# Minibinder designs against a Rhodobacterales thioesterase domain-containing protein

Target sequence: MPDPIYADGPEDFLTLDEVLNISGLDYIRKMAAGEVPSPTVQKLMAYKITQVEEGRVELRGTPAHPQTNGYGGIHGGWYAMVLDTAMTCAVITGLKKGQTQTTLEFKVNLIRAIKPGTEVIAIGTLDHIGRSTGVARGEIRGAQDGRLYATGTTTCFVMTPGS

Starting binder: SQLLAFVRYFIDDALKRIEESDEDDDLILMAARKMLRMLEAMGDESDDPEVRRAIASLRYIIDFLERRRRRRH

Modelled complex:
């Protein structure tokens, strides 16, 4: 995978109309390939998309001191951001042309502390995609040892206008 | 704005769905409440007539769905 590109401002992202003119899978593949901008928060939080399949997205990240909380551990928000991205992207890969989505709710179960400097893999997996809902699960595991750090679930509302 | 375009897209979809059936009512209600909070947080830009119309439409959808939900329970 090439490195991602990031927007210098909001005008660099695809418009809603442009996003709606391609499938969700094509959109996530373009983002992962550096053909359209990734959200800049992914750079700030030191994770990126590394594999894209319909219904499954892999992210990799090595959170370090900039992502720590006031106690020197990796901030719980980092787990949440990574899982939200992985799960939401998994839902998006199931969207047909003309569809879009918004997250209604997601949950994160923090299981094990990530030591700063540890490379981890987040996997988002689509459980259901239909006219009204997209549901996915996620997990964060150590890249080298497979140790489980967190799990999550998400429910997204799917918009299918003009059908 | 891109947010306004996204919300208007939701409103059009939601109005069509609630006329067709009540199967999506709970989902639409959750999404509409989220969208309303997002537009209301734009406070500084709420003078835009398009934003005010979108807020009114979201409030209509929410009120309609809350009333329909109560009739079923």
């Amino acid at each position: 995978m090439p490195d991602p590109i990031y927007a210098d401002g909001p005008e660099d992202f695809l418009t809603l109309d442009e996003v709606l003119n391609i499938s969700g899978l094509d959109y996530i593949r373009k983002m992962a390939a550096g053909e359209v901008p990734s959200p800049t928060v992914q750079k700030l939080m030191a994770y990126k998309i590394t594999q894209v399949e319909e219904g499954r997205v892999e992210l990799r990240g090595t959170p370090a001191h900039p992502q720590t909380n006031g106690y020197g551990g990796i901030h719980g928000g980092w787990y949440a951001m990574v899982l939200d991205t992985a799960m939401t992207c998994a839902v998006i890969t199931g969207l047909k042309k003309g569809q879009t989505q918004t997250t209604l709710e997601f949950k994160v179960n923090l299981i094990r502390a990530i030591k700063p400097g540890t490379e981890v893999i987040a996997i988002g997996t689509l459980d259901h995609i239909g006219r009204s809902t997209g549901v996915a699960r996620g997990e964060i595991r150590g890249a080298q040892d497979g140790r489980l750090y967190a799990t999550g679930t998400t429910t997204c509302f799917v918009m299918t206008p003009g059908s | 704005s891109q947010l306004l375009a996204f919300v208007r897209y939701f409103i059009d979809d939601a109005l069509k769905r609630i006329e067709e059936s009540d199967e999506d009512d709970d989902l639409i209600l959750m999404a509409a409440r989220k969208m309303l909070r997002m537009l209301e947080a734009m406070g500084d830009e709420s003078d835009d007539p398009e934003v005010r119309r979108a807020i009114a439409s979201l409030r209509y959808i929410i009120d309609f769905l809350e009333r329909r939900r109560r009739r079923r329970h």

All structures and changes in binding described here were computed, not measured.

## Helix 2, the loop and the target's Arg131 region

Carrying aspartate 24 to glutamate and lysine 34 to phenylalanine, the binder was predicted to form a far weaker interaction than the starting design. Loop residue Asp24 had hydrogen-bonded to target Ser132, and Lys34 in helix 2 to target Thr102 and the Thr103 backbone. Phenylalanine cannot supply those bonds, but the complex could not be modelled reliably, leaving the cause uncertain.

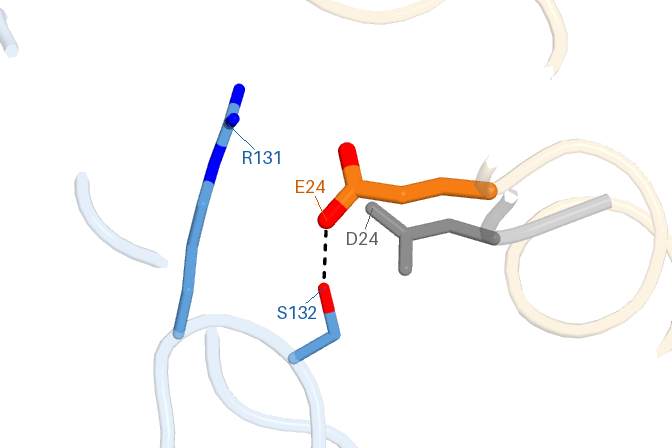
Aspartate 24 to glutamate near target Arg131 and Ser132, with the old side chain gray, the new one orange and target residues blue. In every panel, a dashed line is a polar contact in that particular model; some don't hold up in repeat predictions, and the text doesn't count them.

With arginine 17 to tryptophan, in helix 1, the binder was expected to attach far less firmly. Arg17 had hydrogen-bonded to target Ser132 and the backbones of Arg131 and Val158. Tryptophan lay against the same region without those bonds, suggesting that bulk could not replace them.

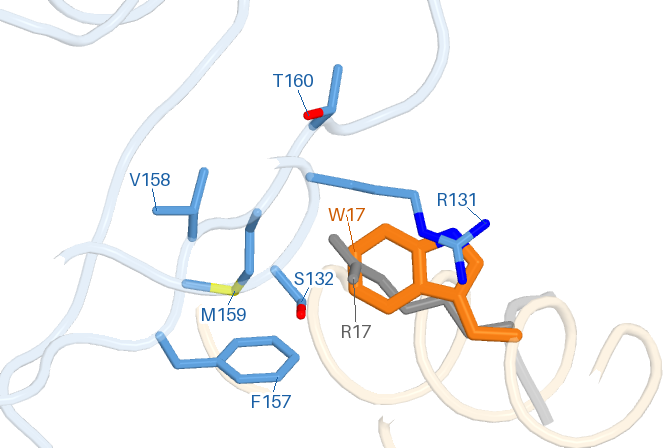
Arginine 17 to tryptophan near target Arg131, Ser132, Phe157 and Val158.

When lysine 34 to glutamine was present, the binder's modelled hold loosened. The shorter, neutral side chain gave up target Thr102 and Thr103, instead touching Leu104 and bonding to its backbone, apparently a poorer anchorage.

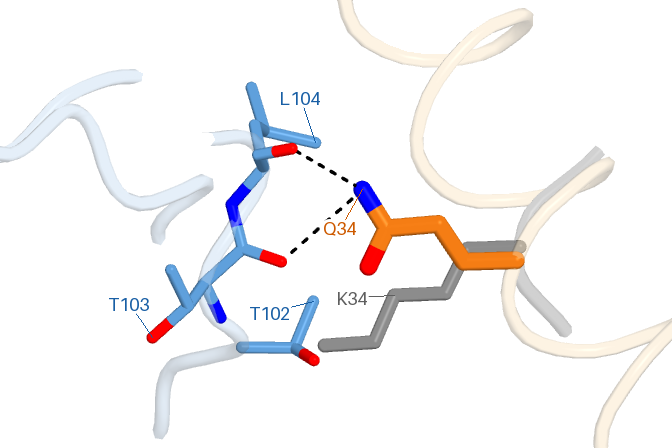
Lysine 34 to glutamine near target Thr102, Thr103 and Leu104.

Applied to the starting binder, arginine 17 to lysine was predicted to benefit binding. Lysine kept the hydrogen bonds to target Arg131, Ser132 and Val158, while binder Asp13 gained one to the target's Thr160 backbone. Although also positive, lysine avoided arginine's close approach to the charge of Arg131, which probably eased repulsion. This design became the running best.

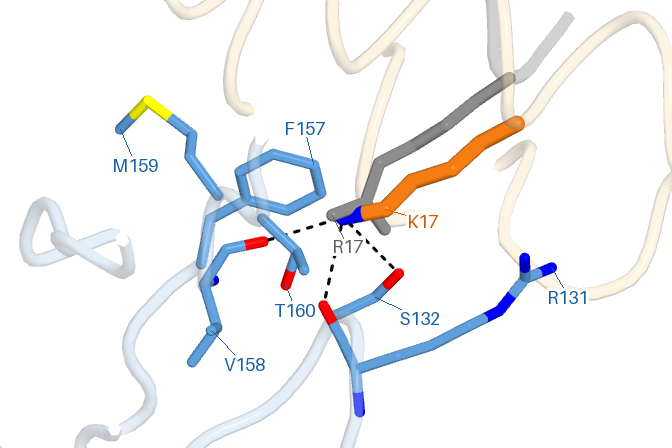
Arginine 17 to lysine near target Arg131, Ser132, Val158 and Thr160.

Carrying alanine 31 to isoleucine, the binder formed a far weaker computed interaction than the running best. This helix 2 alanine had rested on target Phe157. Isoleucine also reached target Thr102 and Leu104, but binder Met30, Lys34 and Met35 lost contacts with those residues. The branched side chain probably crowded its neighbours off the surface.

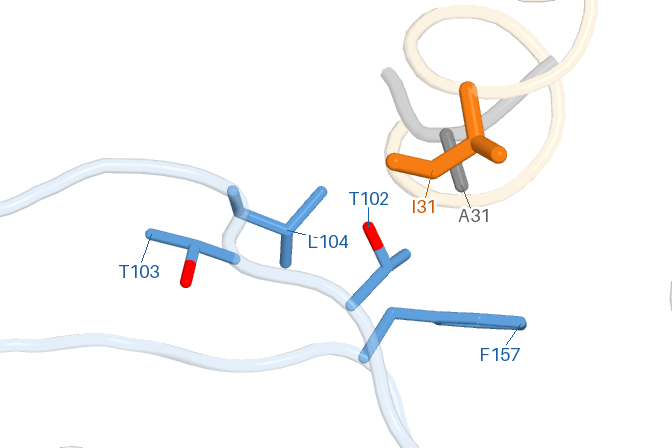
Alanine 31 to isoleucine near target Thr102, Leu104 and Phe157.

## Helix 1 and the surface around target Leu16 and Met159

With glutamine 2 to leucine and tyrosine 9 to glutamine, the binder was predicted to attach far less firmly. Position 2 only grazed the target in either form. Tyr9 had lain against target Leu20, Thr100 and Met159 and bonded to the Gly98 backbone, whereas glutamine met Leu16, Pro161 and the Gly162 backbone. Losing the ring was the likelier cause, though it was not tested alone.

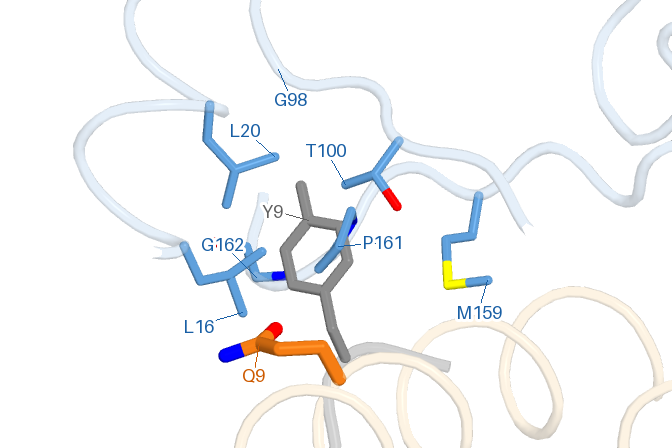
Tyrosine 9 to glutamine near target Leu20, Gly98, Thr100 and Gly162.

Given alanine 5 to glutamate and phenylalanine 6 to arginine, the binder's predicted hold loosened greatly. Ala5 had only brushed target Leu16, and glutamate leaned on it while bringing a negative charge near target Asp17. Arginine abandoned Phe6's contacts with target Thr102 and Met159 for Leu16 and the Gln101 backbone, and binder Tyr9 lost its Gly98 bond. Both repulsion and lost hydrophobic packing may have contributed.

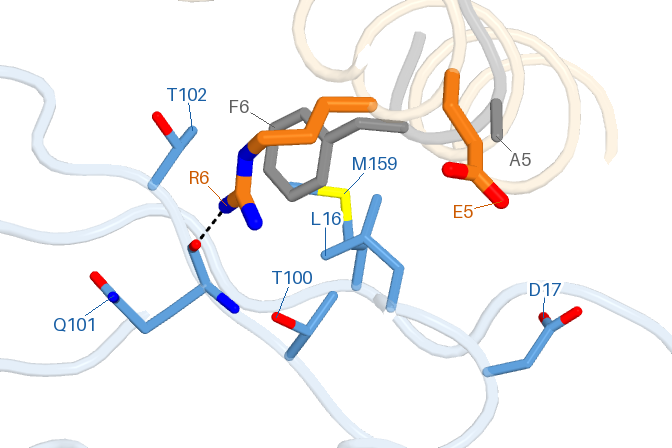
Phenylalanine 6 to arginine and alanine 5 to glutamate near target Leu16, Asp17, Gln101 and Met159.

Together, tyrosine 9 to isoleucine and lysine 17 to glutamate were predicted to be highly detrimental. Isoleucine touched target Leu16, Met159 and Pro161 but missed Leu20, Thr100 and Gly98. Glutamate kept the bond to target Ser132 and lost those to the Arg131 and Val158 backbones, plausibly because a carboxylate cannot donate hydrogen bonds to carbonyls.

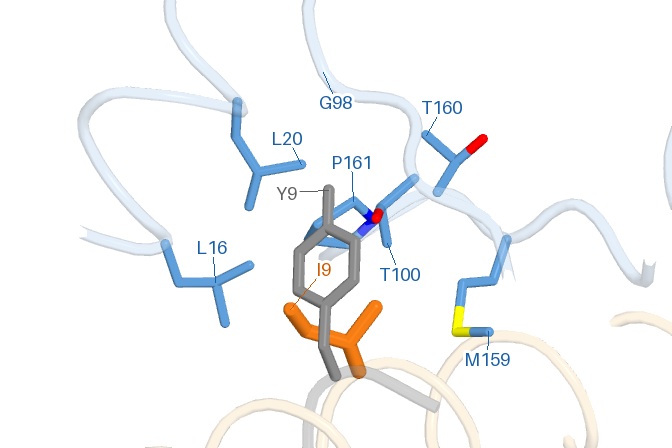
Tyrosine 9 to isoleucine near target Leu16, Leu20, Gly98 and Met159.

Carrying tyrosine 9 to isoleucine and leucine 27 to glutamate, the binder made a weaker modelled interaction than the running best. Isoleucine sat as before. In helix 2, glutamate exchanged leucine's contact with target Thr133 for Leu104 and stayed on Phe157, placing a charge against hydrophobic groups. The milder setback suggested that glutamate cost less here than at position 17.

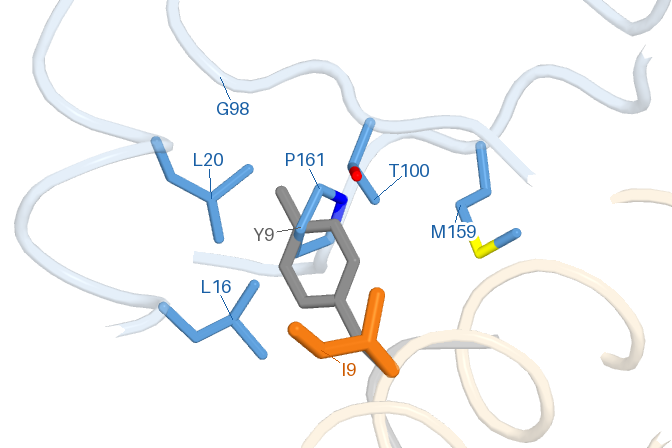
Tyrosine 9 to isoleucine near target Leu16, Thr100, Met159 and Pro161.

With tyrosine 9 to methionine and glutamate 20 to tyrosine, the binder was expected to attach less firmly. Methionine reached only target Leu16 and Pro161, again without the Gly98 bond. Further along helix 1, tyrosine rested against target Arg131 where glutamate had formed a salt bridge. Either loss could have mattered.

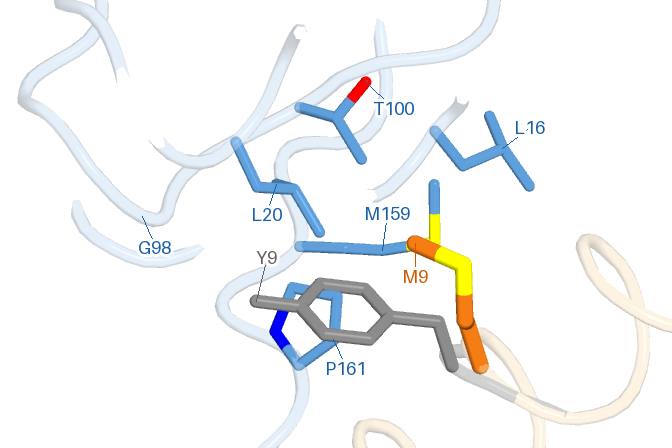
Tyrosine 9 to methionine near target Leu16, Gly98 and Pro161.

## Helix 1 and the target's C-terminal stretch

When lysine 16 to aspartate and lysine 17 to methionine were present, the computed hold loosened. Position 16 remained at the fringe, near target Gly162. Methionine touched target Arg131 and Ser132 but made none of lysine's hydrogen bonds, a likely cost. The salt bridge to Arg131 also passed from binder Glu20 to Asp13.

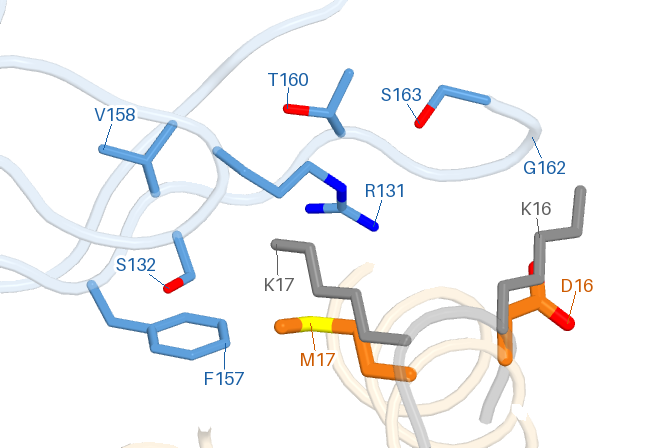
Lysine 17 to methionine and lysine 16 to aspartate near target Arg131, Ser132 and Gly162.

Applied together, lysine 16 to glutamate and aspartate 22 to proline were predicted to benefit binding. Lys16 had merely skimmed target Gly162 and Ser163, whereas glutamate hydrogen-bonded to the Gly162 backbone. Binder Gln2 and Tyr9 also gained contacts with target Leu16. Position 22 had no lasting target contact in either form, though proline may have stiffened its loop. Neither substitution could be credited alone, and both entered the running best.

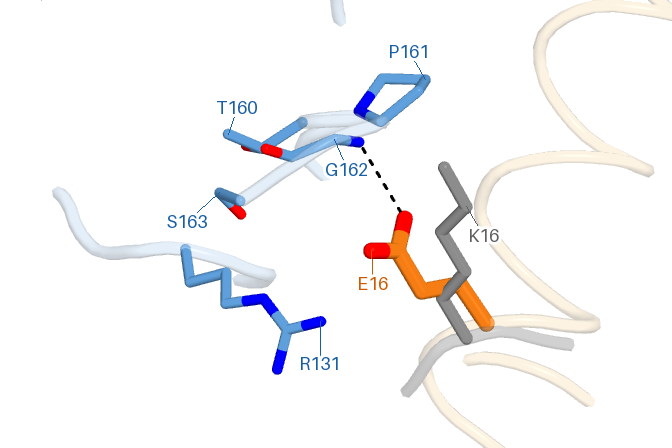
Lysine 16 to glutamate near target Pro161, Gly162 and Ser163.

Carrying alanine 5 to phenylalanine and phenylalanine 6 to leucine, the binder formed a far weaker predicted interaction than the running best. Both new side chains settled on target Leu16 and Pro161, giving up Phe6's contacts with Thr100, Thr102 and Met159. Binder Tyr9 lost target Leu16, Leu20 and Gly98 and moved to Thr160. Relocating the ring seemed to shift this end of the helix.

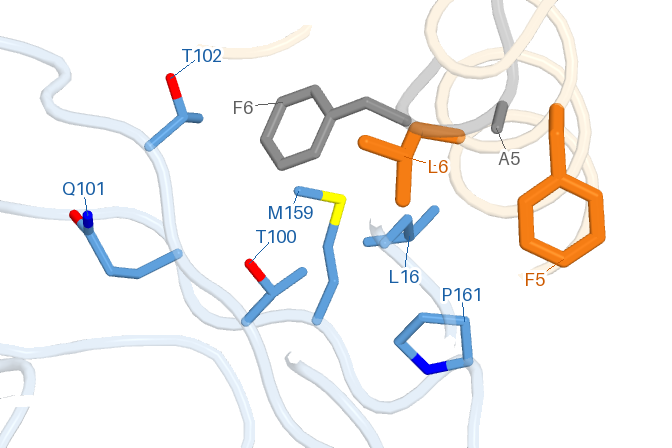
Phenylalanine 6 to leucine and alanine 5 to phenylalanine near target Leu16, Thr102, Met159 and Pro161.

## The target strands around Thr102 and Phe157

With lysine 34 to histidine, the binder was predicted to attach less firmly. Histidine made only glancing contact with target Leu104 and lost the bonds to Thr102 and Thr103, perhaps for want of lysine's reach and flexibility.

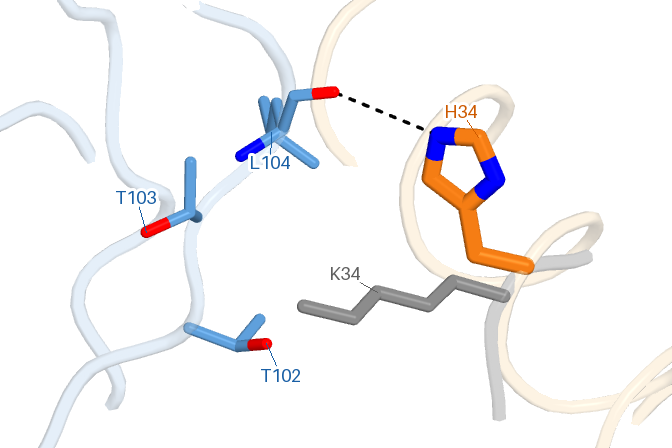
Lysine 34 to histidine near target Thr102, Thr103 and Leu104.

Given phenylalanine 10 to methionine and lysine 17 to tryptophan, the binder's hold was expected to loosen greatly. In helix 1, Phe10 had covered target Phe157 and Met159, while Lys17 had bonded to Arg131, Ser132 and Val158. No trustworthy arrangement of the complex emerged, so the new contacts were unknown, although tryptophan at 17 had already fared badly alone.

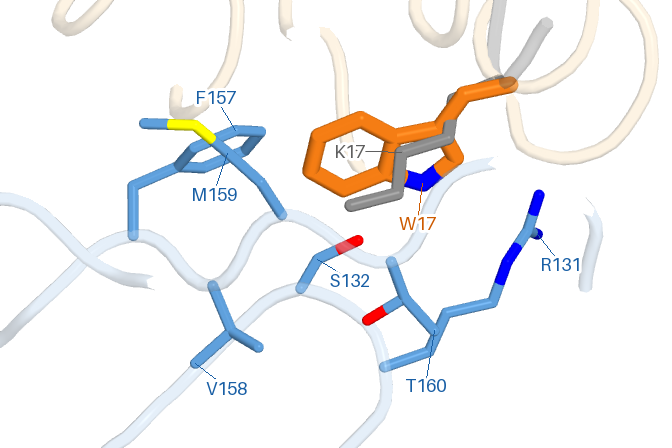
Lysine 17 to tryptophan, overlaid on the earlier design's pose, near target Arg131, Ser132 and Val158.

Applied together, lysine 17 to arginine and lysine 34 to arginine were predicted to be highly detrimental. Arg17 kept the hydrogen bonds but restored the close approach of like charges at target Arg131, whose salt bridge passed from binder Glu20 to Asp24. Arg34 scarcely met target Thr103 and lost lysine's bonds. Positive charge alone was apparently insufficient at these sites.

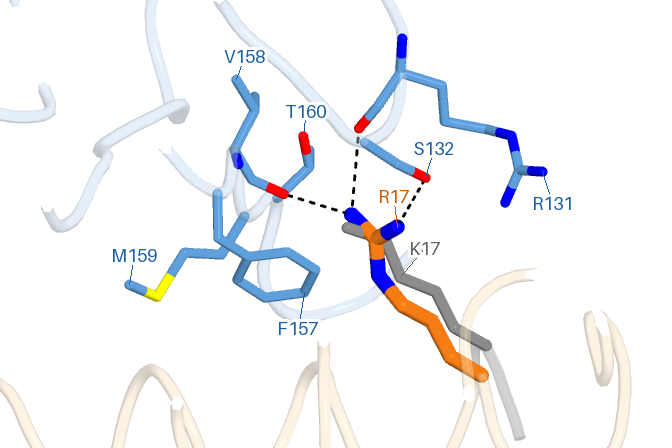
Lysine 17 to arginine near target Arg131, Ser132, Phe157 and Val158.

## The whole interface

The best design combined arginine 17 to lysine, lysine 16 to glutamate and aspartate 22 to proline. It was predicted to bind far better than the starting binder, with a confidently modelled interface.

Final binder: SQLLAFVRYFIDDALEKIEESPEDDDLILMAARKMLRMLEAMGDESDDPEVRRAIASLRYIIDFLERRRRRRH

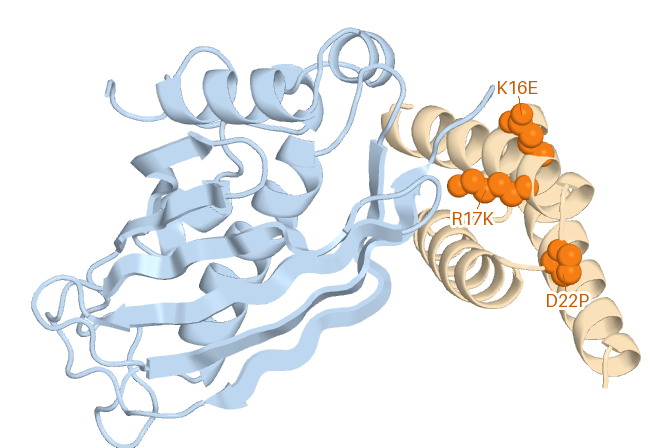
The final complex, with the target pale blue, the binder pale orange and side chains that differ from the start as orange spheres.

The predictions favored aromatic side chains along helix 1: Phe6 on target Thr100, Thr102 and Met159, Tyr9 reaching target Leu16, Leu20 and the Gly98 backbone, and Phe10 on target Phe157 and Met159. Every design that replaced one fared worse, although each carried another substitution too. In helix 2, Leu27, Ile28 and Ala31 covered target Phe157, and position 31 appeared to need a small side chain.

At the polar sites, the predictions favored slender, flexible hydrogen-bond donors: Lys17 for target Arg131, Ser132 and Val158, and Lys34 for target Thr102 and Thr103. Acidic binder residues completed the edge, with Glu20 pairing with target Arg131, Asp24 bonding to Ser132, and Asp13 and Glu16 bonding to the Thr160 and Gly162 backbones. Glu16 was favored in combination with Pro22.

The changes to avoid, on these predictions, were added bulk at binder position 31, arginine or a side chain lacking lysine's bonds at 17, replacement of Lys34, and loss of the helix 1 rings, even where new contacts formed in exchange.